The target is an orphan protein from Pseudoalteromonas: MPLITDQQPAEQIKKLLCELETLVNNNDADAAALQLEALNTCLKSWCESAEQPSSDELTATLAHINTILTQANSHKDDSFKALLKHKKSDKAISAYKST

The starting design is a 92-residue minibinder: NLMKIKIIKIIFTLVYIAVNLILNKPASKKKIKKVVKAMKDNLKSDTKDLADELEEILGEESIETIMKKLKKFKKKLEKEIKKVEKEIKKLQ

Modelled complex:
């Protein structure tokens, strides 16, 4: 069970969020899933610590999470749209299936 | 297909983390609803049921009712994350 140190909890969360953002933007879903586990554990520890996150720190964390949500959803949509374009505009794939 | 499902898990888990932060420390009703609206907008293409529950929360006037409904939403989201995890294991 990871323990958040009272020396750098907000900095550790920011680092984990920045790393998660990079993984999401690189479409590395497996690494992002592992990073989410680390992020969740660290956030739980911070919220349960004697020096809990401030209201401003929570607001900033939530804003960063919302940004990553939008980025993840955009990548999901782009992958689906790219697949549909290839199915419609690539007659070679359709001809292979028909022939 | 597997990539899409893995991204859905990331989205659901991010929403789960955001709900836990809201439940941990009360914020203003306006700030809570702003975050809930963002969660709904990012979920609605993947789960109408969860998005509809968040829409109900956006219509509530009482902080107490909002927090109660968010606790219920959290439990339902946990079940949906487990379903997604099972689907990923089947495809791997």
């Amino acid at each position: 069970m990871p323990l958040i140190t009272d020396q750098q909890p907000a900095e550790q969360i920011k680092k984990l969020l920045c790393e998660l953002e990079t993984l999401v933007n690189n479409n590395d879903a497996d690494a992002a899933a592992l990073q989410l586990e680390a992020l969740n554990t660290c956030l739980k520890s911070w919220c349960e610590s004697a020096e809990q996150p401030s209201s401003d720190e929570l607001t900033a964390t939530l804003a960063h999470i919302n940004t990553i949500l939008t980025q993840a959803n955009s990548h999901k949509d782009d992958s689906f749209k790219a697949l549909l374009k290839h199915k419609k505009s690539d007659k070679a794939i359709s001809a292979y299936k028909s022939t | 297909n597997l990539m899409k499902i893995k991204i859905i898990k990331i989205i659901f888990t991010l929403v789960y983390i955001a709900v836990n932060l809201i439940l941990n420390k009360p914020a203003s009703k306006k700030k809570i609803k702003k975050v809930v609206k963002a969660m709904k907008d990012n979920l609605k293409s993947d789960t109408k049921d969860l998005a509809d529950e968040l829409e109900e929360i956006l219509g509530e006037e009482s902080i107490e009712t909002i927090m109660k409904k968010l606790k219920k939403f959290k439990k339902k989201l946990e079940k949906e994350i487990k379903k997604v995890e099972k689907e990923i294991k089947k495809l791997q």

The site is a helical surface with a hydrophobic middle, formed by target L36, L43, L62, I65, I68, L69 and A72, and a polar rim that includes D30, N73 and K76. The binder lays its first helix along it through I7, I10, I11, L14 and L21, while its second helix reaches the rim with N42, S45 and D46. Nothing here is measured in a lab: all structures and effects are computed predictions.

## Design 1: K4V

K4, early in the binder's first helix, rests against target K76. In this model, K4V appears to leave the binder far better at binding, and it is carried forward. Valine keeps K76 and adds target S79 and F80. Removing a positive charge beside K76 probably helps, and the extra packing may too.

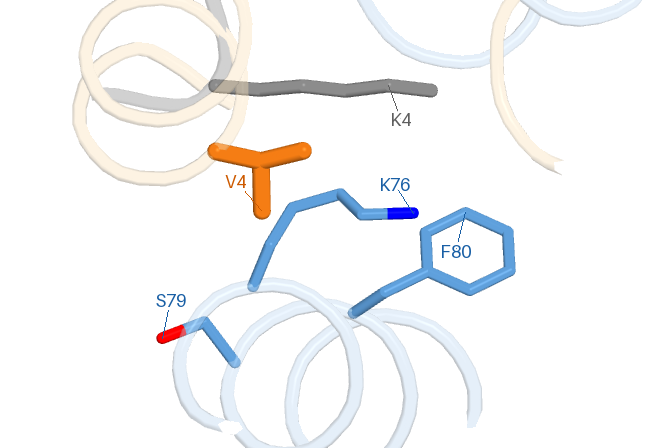
K4V, with the old side chain in gray, the new one in orange, and target K76, S79 and F80 in blue. Here and below, any dashes link polar atoms that lie close in one sampled model; a bond that most other predictions lack is treated as absent in the text.

## Design 2: S45W

S45, on the binder's second helix, hydrogen-bonds to target K76. The S45W variant is predicted to be a much weaker binder than the best design so far and is dropped. It cannot be placed reliably on the target; presumably tryptophan sacrifices the hydrogen bond and crowds the rim.

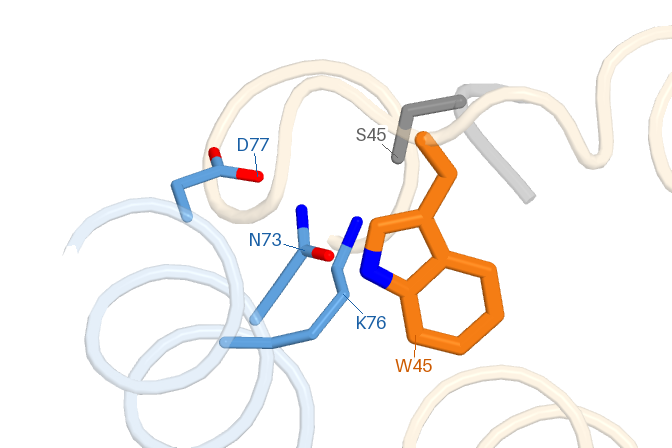
S45W laid onto the earlier pose, beside target N73, K76 and D77.

## Design 3: I7V+L14E

Binder I7 touches target A72 and K76, while L14 sits among target L36, I65, I68 and L69. I7V+L14E appears highly detrimental to predicted binding and is discarded. The binder shifts, putting V7 against target L43 and L58, and E14 against L36 and L39. A charge in the hydrophobic middle is the likelier cause, though neither substitution is isolated.

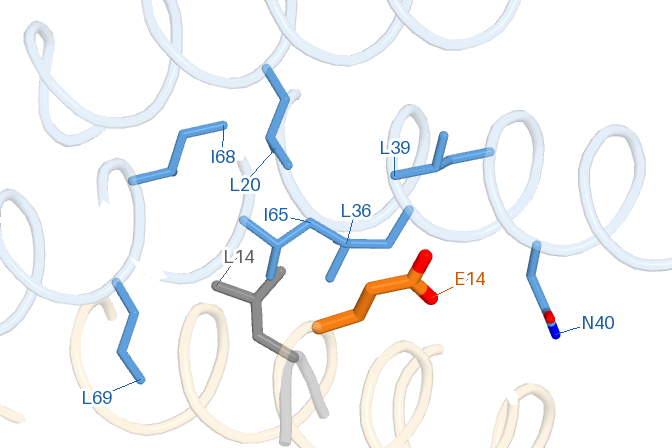
L14E among target L36, L39, I65, I68 and L69.

## Design 4: I7V+V15W+L21Y

Along the first helix, I7 meets target A72 and K76, V15 meets L69, and L21 meets L43 and L62. Following I7V+V15W+L21Y, the target is expected to be bound far less well, so the set is dropped. No dependable pose emerges. Two new aromatic rings may be too bulky for this face.

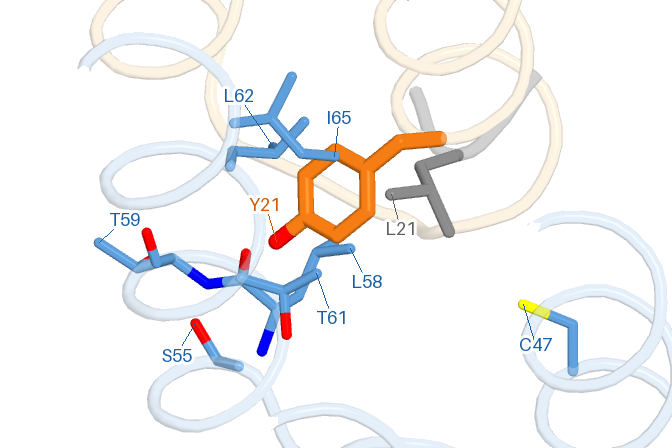
L21Y laid onto the earlier pose, near target L58, T61 and L62.

## Design 5: I5N+I11D

Binder I5 has no lasting target contact, whereas I11 nestles against target L69, A72, N73 and K76. Carrying I5N+I11D, the binder is predicted to fall far short of the best design so far, which stands. Its placement becomes uncertain. I suspect the cost of burying aspartate, although I5N could also unsettle the fold.

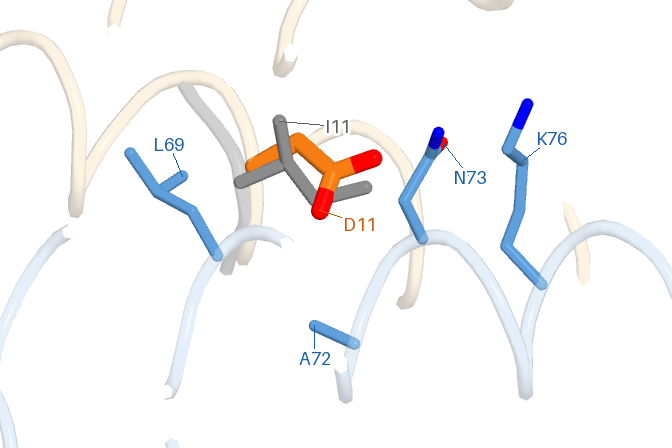
I11D laid onto the earlier pose, with target L69, A72, N73 and K76.

## Design 6: K6R+N42L+S45F

Binder K6 touches target A29 and forms a salt bridge with D30; N42 lies against target L69, and S45 bonds to K76. With K6R+N42L+S45F, the complex is expected to form much less readily, and none is kept. In an altered pose, R6 grazes target A33 and L36, L42 meets L62, I65 and N66, and F45 meets L69. Losing polar anchors may let the second helix slide toward the hydrophobic middle.

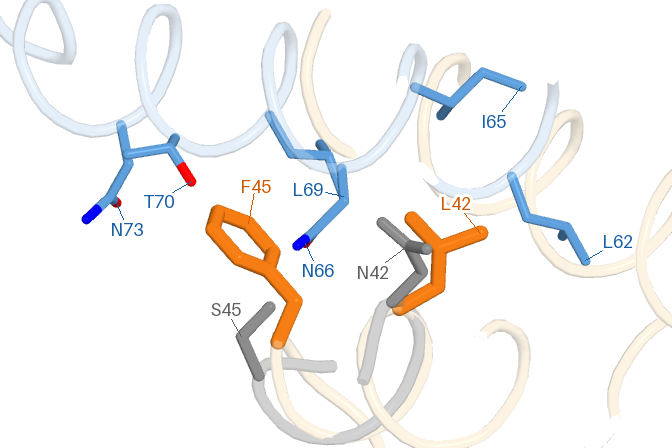
N42L+S45F, with the old binder laid onto the new pose, near target L62, I65, N66 and L69.

## Design 7: K25S+N42F

K25, in the loop after the first helix, touches target L58 and hydrogen-bonds to the P53 backbone; binder N42 contacts target L69. In this model, K25S+N42F appears to leave the binder worse at binding, and the pair is set aside. S25 retains only L58, while F42 spreads over target N66, L69, T70 and N73. Binder I7 gains target H75, and K31 bonds to T59. These additions apparently fail to offset the lost backbone bond or a ring covering polar residues.

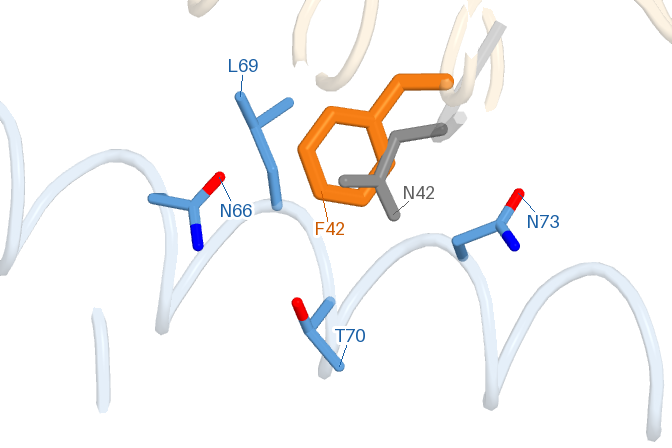
N42F beside target N66, L69, T70 and N73.

## Design 8: N42Y

Now binder N42, next to target L69, changes alone. The N42Y variant is computed to be a far weaker binder and is not kept. It finds no convincing pose, suggesting that this spot suits a small amide better than a large ring.

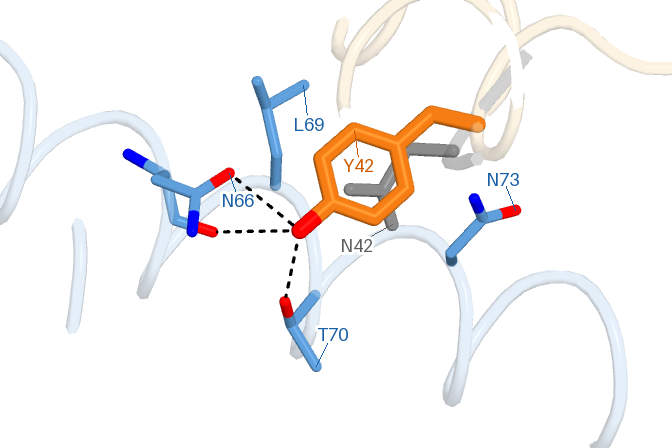
N42Y beside target N66, L69, T70 and N73.

## Design 9: V4D+K90Y

Binder V4 contacts target K76, S79 and F80; K90, on the fourth helix, has no consistent target partner. V4D+K90Y appears beneficial to predicted binding, giving a new best design so far. D4 only brushes K76 and S79, and Y90 stays off the interface. Binder I7 gains target H75, while I8 loses K76. A negative charge near K76 might help, but the contacts do not explain the gain or say which substitution supplies it.

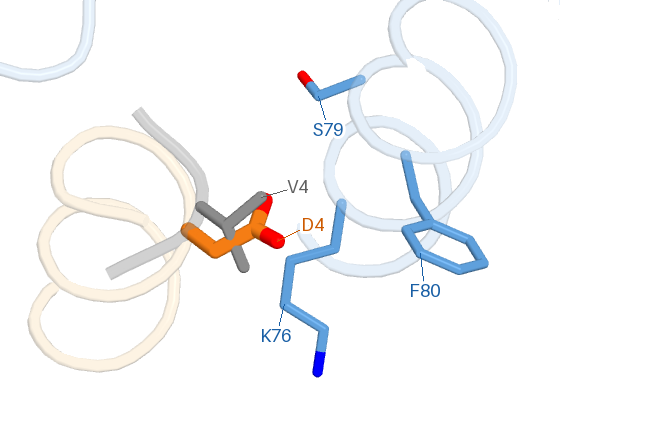
V4D near target K76, S79 and F80.

## Design 10: I11L+A18K+D41P

Binder I11 sits against target L69, A72, N73 and K76; A18 lightly contacts target L62 and I65, and D41 just reaches N73. Following I11L+A18K+D41P, the target is expected to be bound much more poorly, and all three are dropped. No reliable pose remains. Lysine facing hydrophobic residues and proline within the second helix are both plausible causes, so I11L cannot be judged separately.

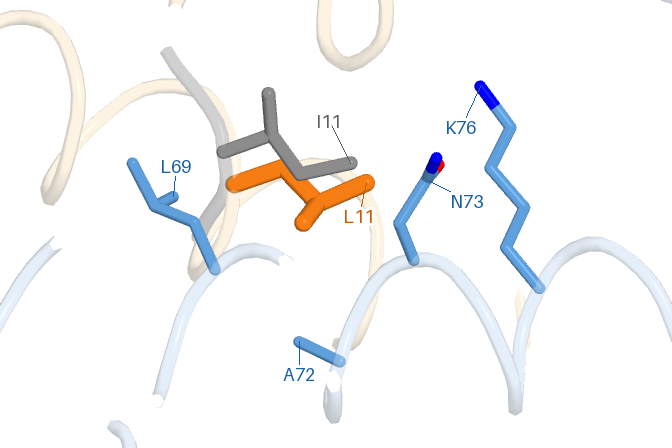
I11L with target L69, A72, N73 and K76.

## Design 11: D4V+I7F+K31L

Binder D4 skims target K76 and S79, I7 contacts A72, H75 and K76, and K31, on the second helix, grazes S55 and T59. With D4V+I7F+K31L, the binder is predicted to outperform the best design so far, and replaces it. V4 meets target S79 and F80, F7 adds N27 and A29, and L31 settles against T59 and L62. Broader hydrophobic packing probably helps, though the credit cannot be divided.

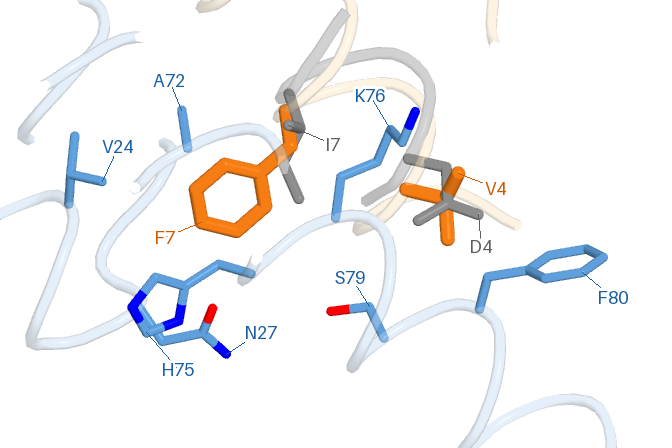
I7F+D4V with target N27, A72, H75, K76, S79 and F80.

## Design 12: K6Y

Binder K6 lies against target A29 and pairs with the charge of D30. If the binder undergoes K6Y, the complex is predicted to form far less readily, so lysine stays. Tyrosine still touches both residues and adds target A33, but cannot form the salt bridge, which is probably the important loss.

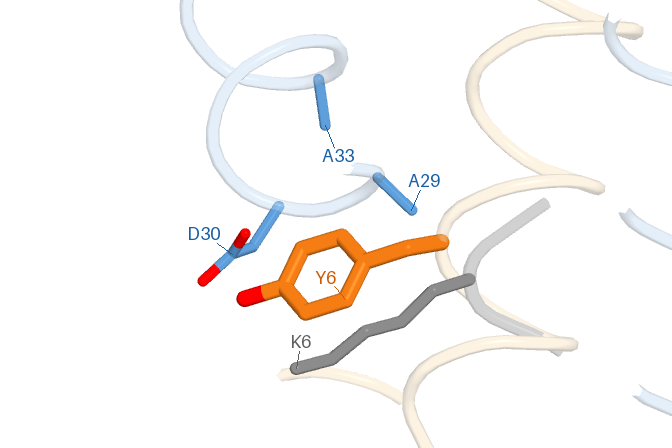
K6Y beside target A29, D30 and A33.

## Design 13: N1Y+L14W

The binder's terminal N1 touches target L83, and L14 sits among L36, I65, I68 and L69. In this model, N1Y+L14W appears to make binding much worse, and the pair is discarded. Y1 keeps L83, while W14 extends its contacts to target L17, L20 and L39. More contact need not mean better fit: tryptophan may wedge the helices apart, though N1Y could contribute.

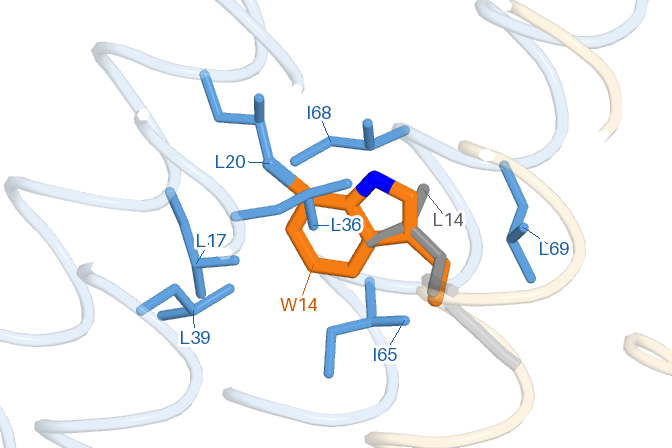
L14W among target L17, L20, L36, L39, I65, I68 and L69.

## Design 14: T47S

T47 lies in a binder loop without persistent target contact. The T47S variant is about level with the best design so far in predicted binding, so threonine stays. Serine also remains off the interface, which likely explains the indifference.

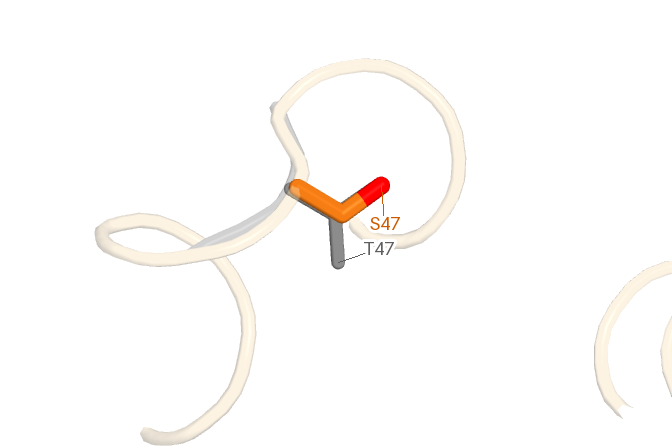
T47S, with no target residue close enough to draw.

## Design 15: M3Q+L14M

Binder M3 touches target S79, and L14 contacts L36, I65, I68 and L69. M3Q+L14M appears largely inconsequential for computed binding and is not adopted. Q3 hydrogen-bonds to the backbone of target N27, while M14 keeps leucine's partners and adds L20. Flexible, nonpolar methionine seems a reasonable stand-in here.

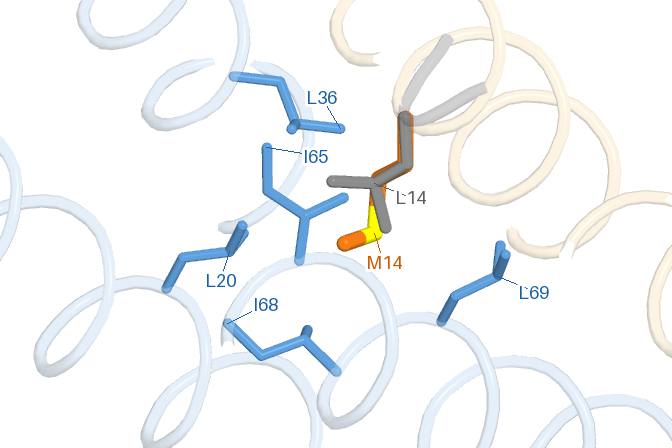
L14M among target L20, L36, I65, I68 and L69.

## Design 16: I11F+D46S

Binder I11 contacts target L69, A72, N73 and K76, and D46 forms a salt bridge with K76. Following I11F+D46S, the target is expected to be bound far more weakly, and neither is kept. F11 retains only L69 and N73, S46 offers K76 a hydrogen bond, and binder F7 loses target A72. Either crowding by the ring or the missing charge pair could be responsible.

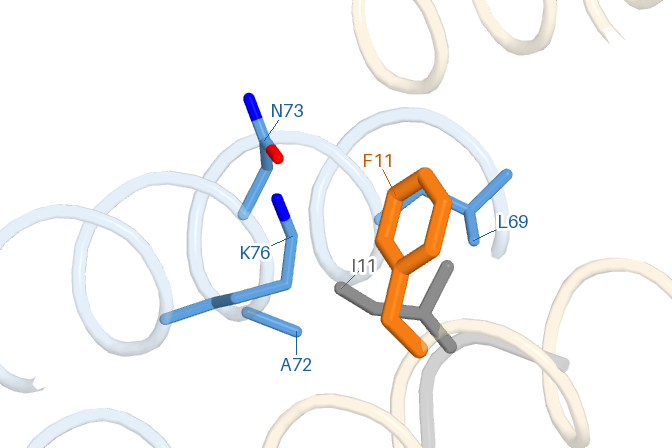
I11F with target L69, A72, N73 and K76.

## Design 17: M3K+F7I

Binder M3 rests on target S79, while F7 spans N27, A29, A72, H75 and K76. Carrying M3K+F7I, the binder is predicted to greatly underperform the best design so far, which stands. Its pose is unresolved. Since earlier designs accommodate I7, suspicion falls on the new positive charge near target K76, though M3K is not tested alone.

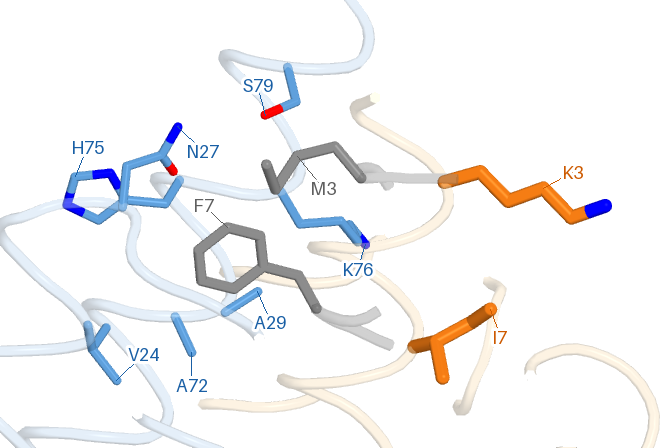
F7I+M3K laid onto the earlier pose, near target N27, A72, H75, K76 and S79.

## Design 18: F7L+K25S

Binder F7 covers target N27, A29, A72, H75 and K76. K25 now touches target C47, Q52 and P53, hydrogen-bonding to Q52 and the C47 backbone. With F7L+K25S, the complex is expected to form more readily, and both are carried forward. L7 keeps just H75 and K76, and S25 meets target L58. Binder I10 trades target A29 for A32 and A33, while I17 gains L36. Smaller side chains may let the first helix seat better, although neither is isolated.

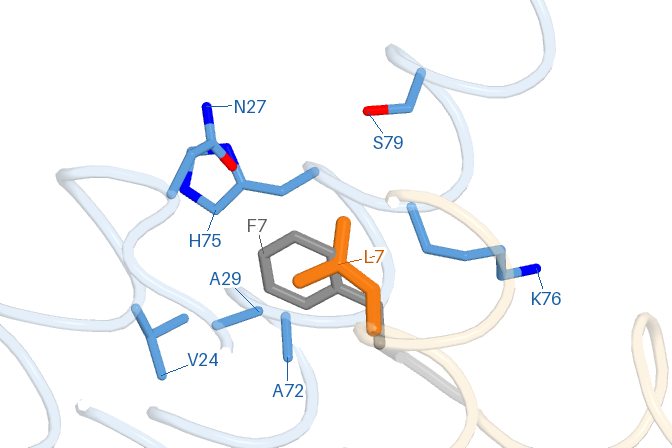
F7L with target N27, A29, A72, H75 and K76.

## Design 19: L14W+S25E

Binder L14 now contacts target L36, I68 and L69, and S25 touches L58. In this model, L14W+S25E appears to leave the binder far worse at binding, and the pair is dropped. There is no trustworthy pose. A second loss involving W14 suggests a size limit, though glutamate beside L58 may also cost something.

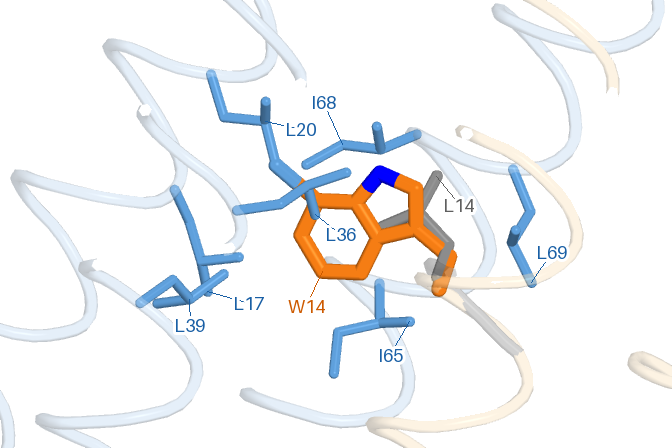
L14W with target L20, L36, L39, I65, I68 and L69.

## The resulting binder

Design 18 is the overall best, with a confidently modelled interface and far better predicted binding than the start. It carries K4V+I7L+K25S+K31L+K90Y.

Its sequence is: NLMVIKLIKIIFTLVYIAVNLILNSPASKKLIKKVVKAMKDNLKSDTKDLADELEEILGEESIETIMKKLKKFKKKLEKEIKKVEKEIKYLQ

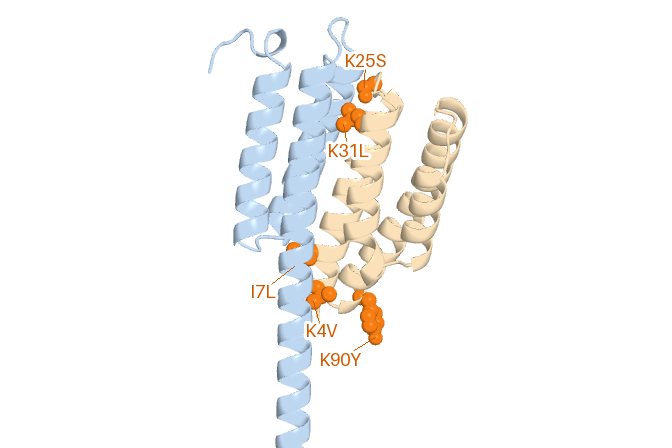
The whole final complex, with the target in pale blue, the binder in pale orange and side chains that differ from the start as orange spheres.

The predictions favor a binder that covers this target's hydrophobic middle with medium-sized aliphatic side chains: I10, I11, L14, I17 and L21 on the first helix, supported by L31 and V35 on the second. Methionine seems tolerable at binder position 14, and position 7 accommodates isoleucine, phenylalanine or leucine, with leucine in the best combination. Position 4, beside target K76, does better with valine than lysine and also appears to accept aspartate.

At the rim, they favor keeping specific polar partners: binder K6 for target D30, N42 for N73, and S45 and D46 for K76. The clearest things to avoid, each tested alone, are tyrosine at binder positions 6 and 42 and tryptophan at 45. Combined substitutions also argue, less directly, against charges at 11, 14 and 18, large rings at 11, 14, 15 and 21, lysine at 3, and proline within the second helix.